Engineer: The target is an N-acetyltransferase from Hymenobacter, possibly just one domain of it: MLTQICRRRSPAAPQTPPFVLQPPTNQSLPMSIQHDSAAHRFTATQPEGTGELVYELPKTGVIDFVHTFVDEALRGQGVADELARAGLAYARAQHLKARTTCSFMASFAQRHHAEYADVLAA

The starting binder is a nanobody, numbered sequentially along its chain rather than by an antibody scheme: QVQLQESGGGLVQAGGSLRLSCAASGSNFSRYERTWYRQAPGKQREWVATMINGKIVLYASSVEGRFTLSRDNAKNTVYLQMNSLKPEDTAVYYCNLTLGSRSYWGQGTQVTVSS

Predicted structure:
Amino acid sequence: MLTQICRRRSPAAPQTPPFVLQPPTNQSLPMSIQHDSAAHRFTATQPEGTGELVYELPKTGVIDFVHTFVDEALRGQGVADELARAGLAYARAQHLKARTTCSFMASFAQRHHAEYADVLAA
Amino acid sequence: QVQLQESGGGLVQAGGSLRLSCAASGSNFSRYERTWYRQAPGKQREWVATMINGKIVLYASSVEGRFTLSRDNAKNTVYLQMNSLKPEDTAVYYCNLTLGSRSYWGQGTQVTVSS
């Protein structure tokens, strides 16, 4: 099983998402993940660092996840898995078929195939 | 079996607020994707916001900063708090629950924002 983070490169600067004040409820605090559709990326932001998932839109109806990066300080906290889940949920919400050129994403998709079979490209 | 009950729609002036609720029965909430979609007359249905595994929330750019998705596990309910409403937010809002290949839809609740 390949658990390595795809290492092509970080973008020049991660974008910090705006925080939205949420009403108090009986819930865990959400991880701060922002989707920048113009930059084709999802960014996870924590005080100790960031992670990102980058995609391309190679043709109509297809999203290809091509790069995953997580700062060393965030390693072992499931940040890459949460980015993968955000990307695949976005693909589902937008009715896109997902390709996983990034090896981390390919491994994630394989481990969770039953959950995402409806969005994964054949 | 999962059944969904949406509530909280209505008529509100521009700049106002509404909170939509989507209560689910018969299921553990923490493993589902909970999604709000909306459809205005004559338009295709569009994605609004998704909560993933009760932890991660994604918003469409048109609502980010104005809408907040939250949950109450004890009531198995997801809330969409809609602030700073605009006439273009007028639509029928639909709740969806997805777990793998299983998908469940509510019947929709009307939100009308007058200028």

Where do they meet?

Analyst: All structures and binding outcomes here are computed, and none has been measured. The site is mostly helical, spanning target E82 to Q94 and A114 to D118, with strand residues I33, Q34 and F42 alongside. The binder's E33 forms a salt bridge with target R92, and its K55 forms another with target E82. Binder W47, I52, I56 and L58 cover largely nonpolar surface, and its T98 rests against target R92.

Engineer: Estimate whether R31T+S101A improves, impairs or maintains binding.

Analyst: It likely improves it. Neither old side chain holds a steady contact. Now T31 in CDR1 grazes target R85 and E115, and A101 in CDR3 packs against target D118. The new packing may help, as may removing a positive charge near R85, but this round cannot separate them. Both swaps enter the running best.

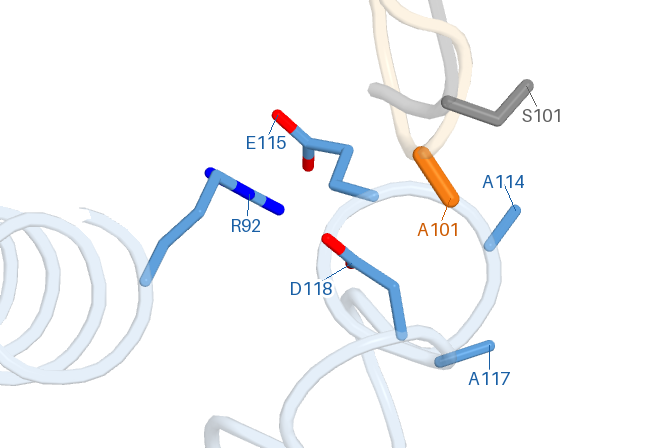
S101A near target R92, E115 and D118, with the old side chain gray, the new one orange and target residues blue. Here and below, any dashes link polar atoms that lie close in one sampled model; only those that persist from model to model count as bonds in the text.

Engineer: Does T31S+L58V make the running best stickier?

Analyst: No, it is predicted to be far less sticky, with no reliable placement on the target. L58 in CDR2 normally lies against target F42 and A86, and the shorter valine may not reach them. Serine also removes a methyl group from the lightly engaged position 31, so the blame is uncertain.

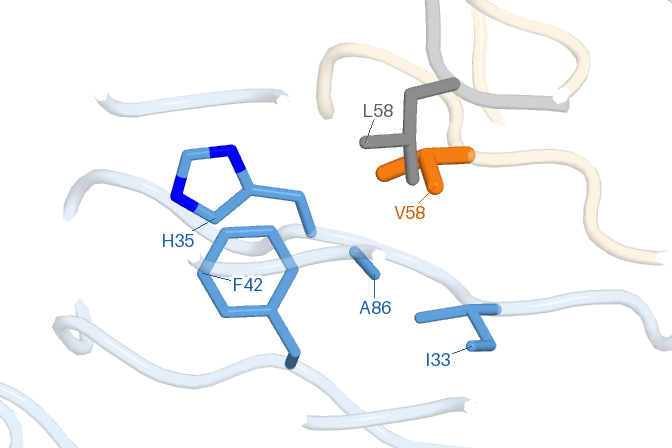
L58V beside target F42 and A86.

Engineer: Rate E33W+A101H for affinity.

Analyst: Strongly negative, most likely, and no dependable pose emerges. E33 in CDR1 packs on target A89 while pairing with R92, and tryptophan replaces its charge with a bulky neutral ring. Histidine also enlarges the small residue facing target D118. Either could spoil the fit.

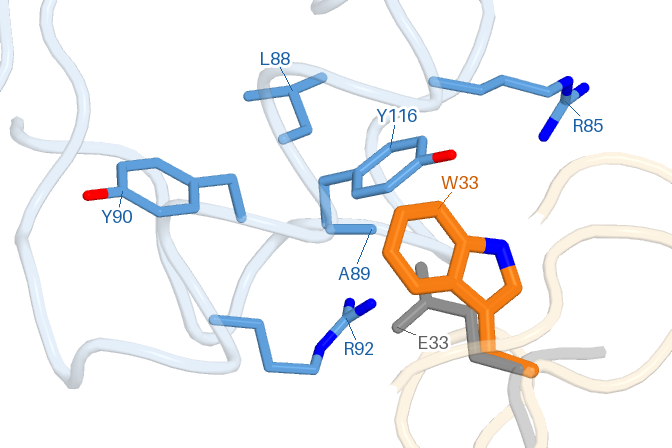
E33W, overlaid on the earlier pose, near target A89 and R92.

Engineer: Should I worry about E33H+I52V, or welcome it?

Analyst: Worry, since binding is predicted to worsen sharply and the docking becomes uncertain. Histidine cannot supply a negative charge for target R92. Valine also shortens I52, the CDR2 residue lying across target R85, A86 and A89, so two central contacts may suffer together.

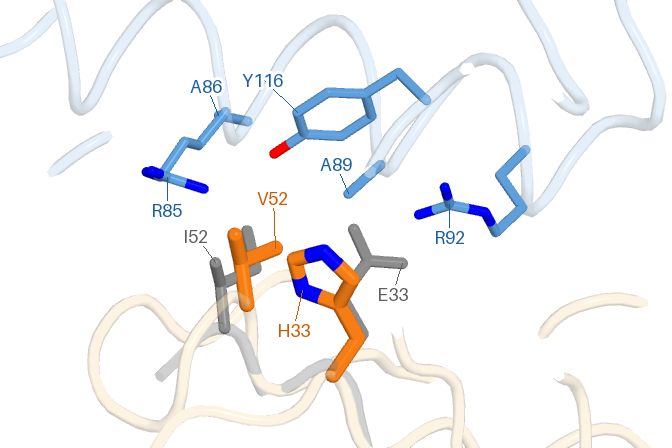
E33H+I52V, superimposed on the earlier pose, with target R85, A86, A89 and R92.

Engineer: Verdict on I56G+L58F?

Analyst: Highly detrimental in the prediction, with no trustworthy arrangement of the complex. Glycine removes the CDR2 side chain that touches target I33 and E82, and probably loosens the backbone. Phenylalanine puts a rigid ring where leucine fits against target F42 and A86, and may crowd them.

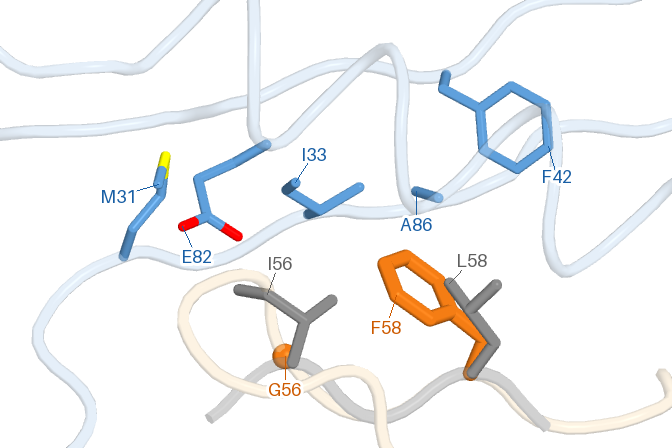
I56G+L58F, placed on the earlier pose, near target I33, F42, E82 and A86.

Engineer: Which direction does affinity move with I56V+S103Q?

Analyst: Upward, as modelled. V56 keeps the packing on target I33 and gives up the contact with E82. In CDR3, Q103 brushes target R92 and D118, where serine has no steady partner. Valine seems large enough for its nonpolar job, and glutamine's longer reach may help, though neither can claim the gain alone. Both join the running best.

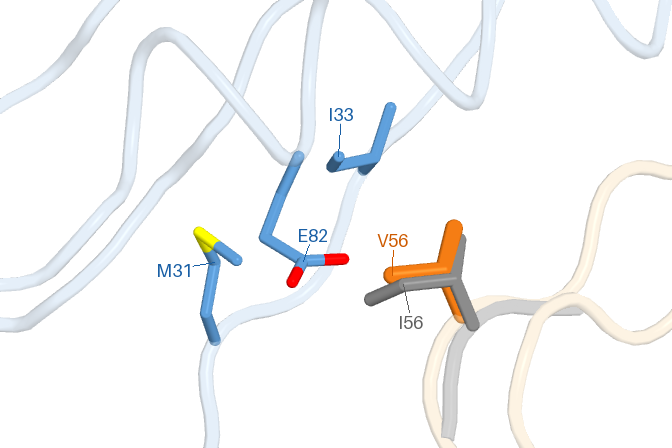
I56V with target M31, I33 and E82.

Engineer: Estimate the effect of E33Y+G100M on binding.

Analyst: It likely impairs it badly. Y33 keeps the contact with target A89 and adds packing and hydrogen bonds with E115 and Y116. M100 in CDR3 presses against target A114 and E115, which glycine only skims, and binder T31 now packs on E115 too. But the salt bridge to target R92 is gone, and I infer that the new contacts may not repay that loss.

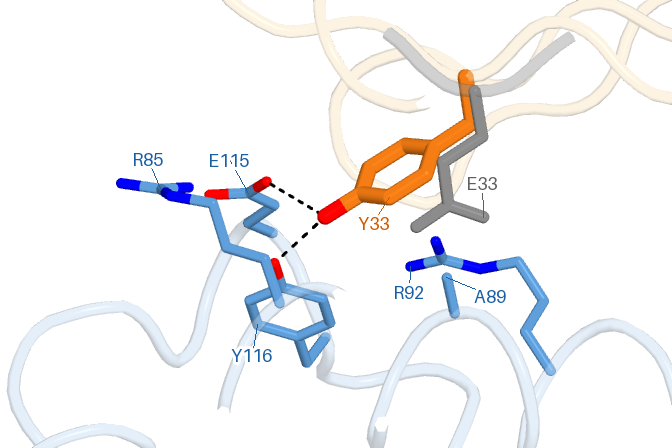
E33Y among target A89, R92, E115 and Y116.

Engineer: Is the binder stickier with T98Q+A101H?

Analyst: No, it is expected to be less sticky. Q98 in CDR3 still rests on target R92, as threonine does. H101 loses alanine's packing on target D118 and only brushes A114. The ring may be too large for that spot, although the glutamine could also contribute.

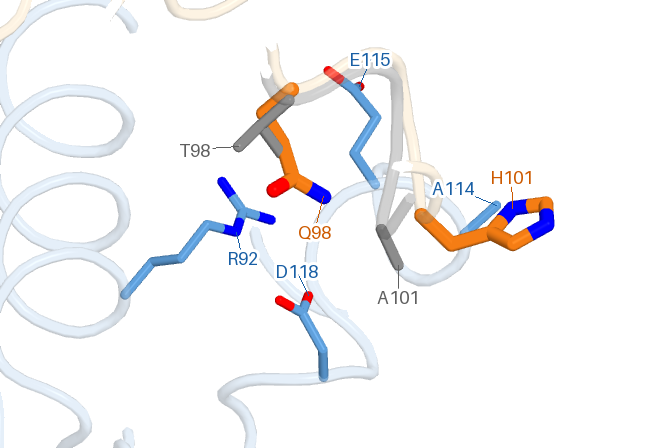
T98Q+A101H near target R92, A114 and D118.

Engineer: How do you rate K55D for affinity?

Analyst: Very negative, most likely. This lone CDR2 swap replaces the positive partner of target E82 with an acid. The salt bridge disappears, and D55 merely grazes target S28. Binder I52 also loses target A89, and binder A101 loses target D118, which suggests that the charge pair helps seat the whole nanobody.

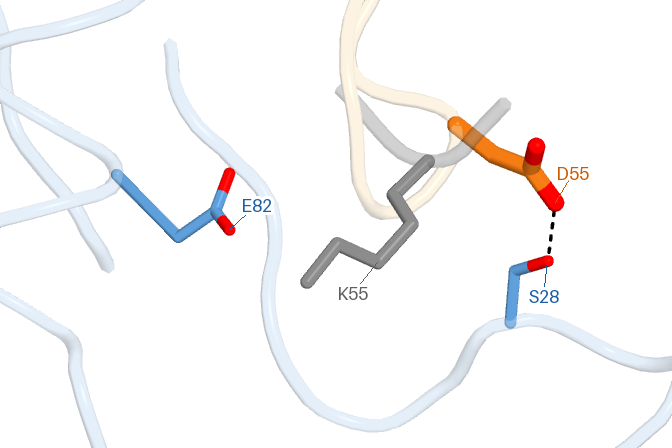
K55D with target S28 and E82.

Engineer: Is T31Y+T98I cause for worry or for hope?

Analyst: Worry, as predicted binding falls steeply. Y31 turns a light touch into packing on target R85, E115 and Y116, with a hydrogen bond to Y116. I98 stays against target R92 but lacks threonine's hydroxyl. Meanwhile binder A101 comes away from target D118, so the added bulk may displace CDR3.

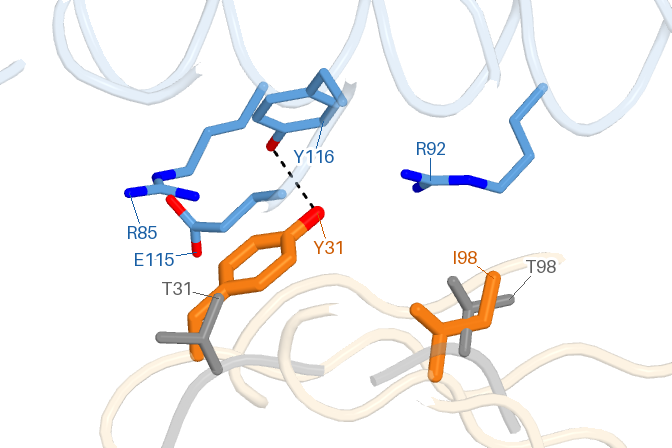
T31Y+T98I beside target R85, R92, E115 and Y116.

Engineer: Your verdict on E33T+L99V?

Analyst: Severely detrimental, by prediction, and the binder finds no convincing pose. Threonine is too short and lacks the charge to replace glutamate's bridge to target R92. L99 has no steady target contact, so I suspect position 33 more, though valine could alter the shape of CDR3.

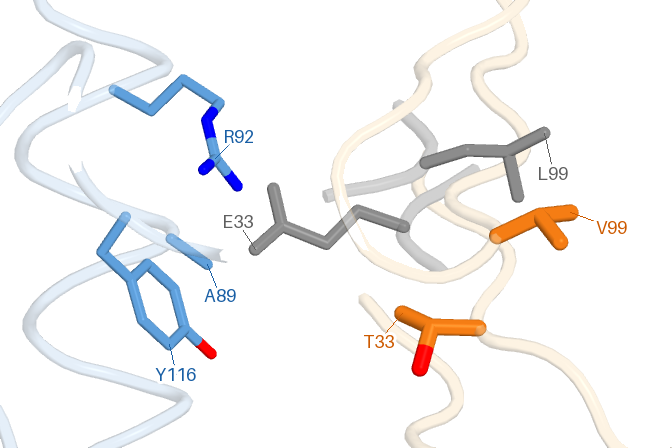
E33T+L99V near target A89, R92 and Y116.

Engineer: Which way does affinity go with L58Y+G100Y?

Analyst: Far downward in the prediction, without a credible placement. One tyrosine replaces the leucine nestled against target F42 and A86. The other replaces a flexible glycine close to target R92, A114 and E115. Either ring might demand more room than the site offers.

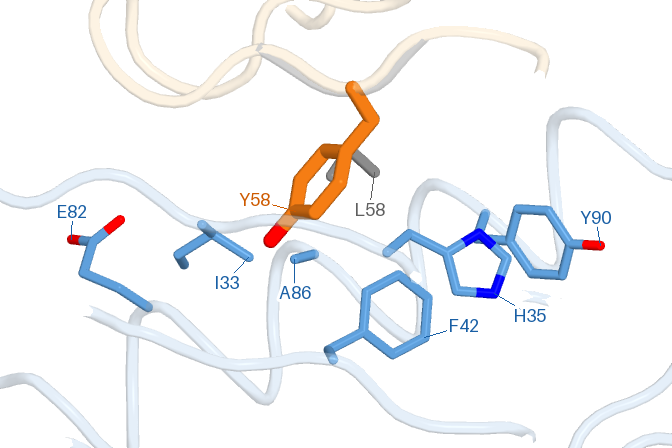
L58Y, mapped onto the earlier pose, with target H35, F42 and A86.

Engineer: Does V56L+V57P improve, impair or maintain binding?

Analyst: It likely impairs it. L56 packs on target I33 just as valine does, and P57 keeps the same faint touch on that residue, so the contacts don't explain the drop. Proline restricts the backbone and removes its amide hydrogen, which might disturb CDR2.

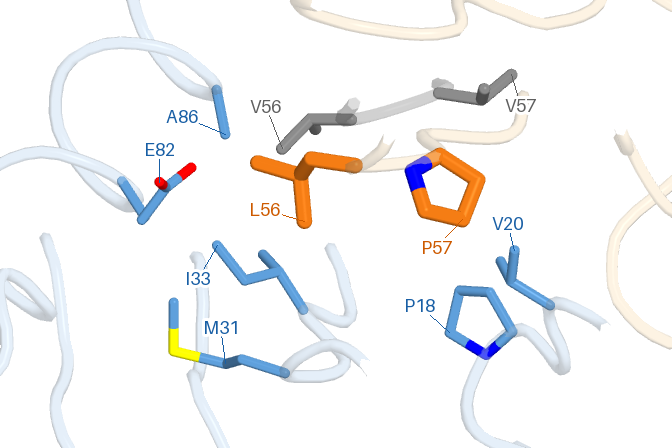
V56L+V57P around target M31 and I33.

Engineer: Does G100E make it stickier?

Analyst: Yes, it is predicted to be stickier, and the swap passes into the running best. E100 only skims target A114 and E115, and glycine's faint contact with R92 is lost. No new salt bridge accounts for the gain. Perhaps replacing glycine steadies CDR3, but the pairs containing methionine or tyrosine here fare poorly, so I would not extend that to other side chains.

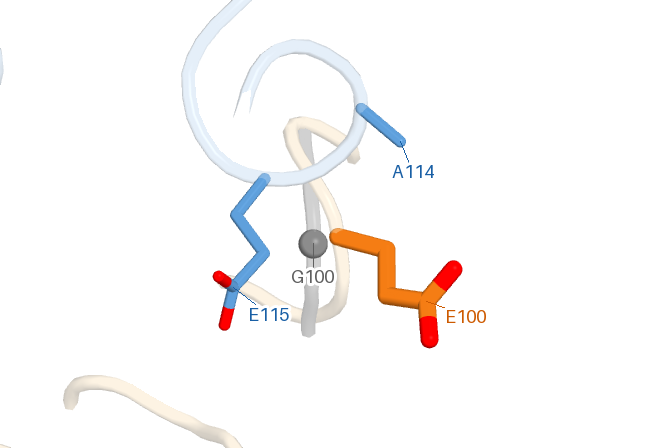
G100E next to target A114 and E115.

Engineer: Positive, negative or null for L58W?

Analyst: Strongly negative for affinity, most likely. Tryptophan keeps the contact with target A86 and reaches A89, but loses F42. Binder A101 gains a backbone hydrogen bond with target E115, which evidently does not compensate. Because this swap comes alone, it is the clearest sign that leucine's fit against F42 matters.

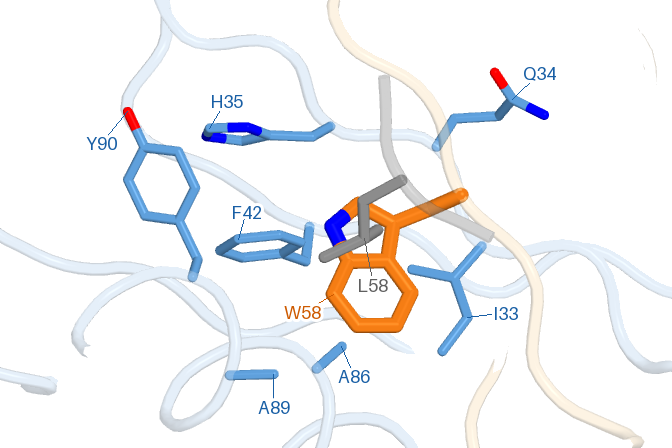
L58W among target F42, A86 and A89.

Engineer: Should T98L+E100Y worry me or please me?

Analyst: It should worry you, because modelled binding is much weaker. L98 still lies on target R92, while Y100 loses glutamate's light contacts and finds no steady partner. Binder K55 also loses its bridge to target E82, and binder A101 its packing on target D118. These CDR3 swaps seem to shift contacts well beyond their own positions.

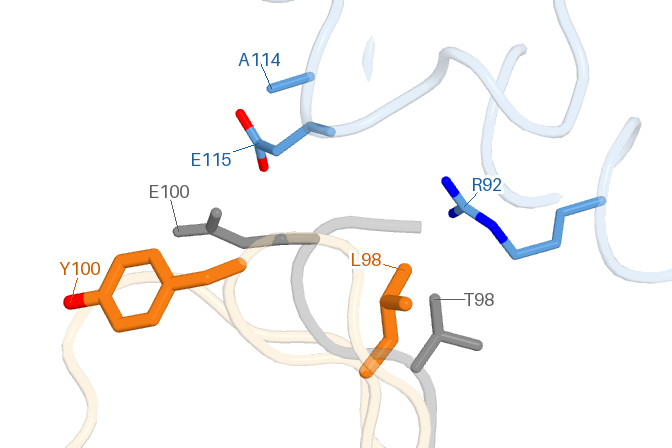
T98L+E100Y near target R92, A114 and E115.

Engineer: And the verdict on T31R+A101G?

Analyst: About neutral in the prediction, so the running best stands. Where threonine just touches target E115, R31 forms a salt bridge with it, but also sits near the like charge of target R85. G101 trades packing on target D118 for glancing contacts with R92, A114, E115 and D118. The gains and losses may cancel.

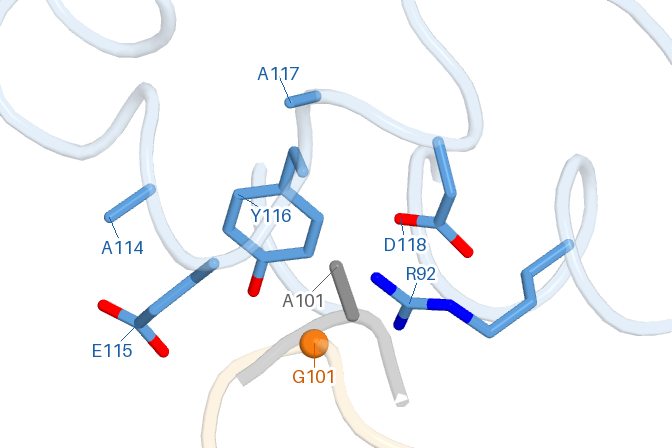
A101G with target R92, A114, E115 and D118.

Engineer: Which design comes out best overall?

Analyst: The one carrying R31T+I56V+G100E+S101A+S103Q: QVQLQESGGGLVQAGGSLRLSCAASGSNFSTYERTWYRQAPGKQREWVATMINGKVVLYASSVEGRFTLSRDNAKNTVYLQMNSLKPEDTAVYYCNLTLEARQYWGQGTQVTVSS

It is predicted to bind far better than the starting nanobody, and its modelled interface is confident.

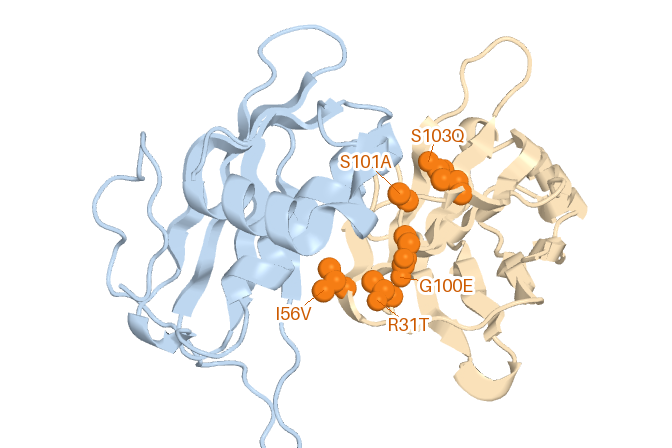
The whole final complex, with the target pale blue, the binder pale orange and the side chains that differ from the start as orange spheres.

Engineer: What does this target want from a binder?

Analyst: The predictions favor two charge pairs, binder E33 with target R92 and binder K55 with target E82. Every variant replacing either binder residue fares far worse, although only K55D does so without a second swap.

They also favor closely fitted aliphatic side chains in CDR2: I52 over target R85, A86 and A89, V56 on target I33, and L58 against target F42 and A86. The framework supplies aromatic packing, with W47 on target Y90 and A93, and Y37 on A93. In CDR3, the favored combination is a compact T98 on target R92, glutamate at 100 and a small A101 on target D118, with polar Q103 at the edge.

The predictions argue against an acid at binder position 55, against resizing L58, and, less directly, against new rings at 31, 33, 100 or 101. Extra contacts bring no predicted benefit in the variants that lose existing charge pairs or packing to make them.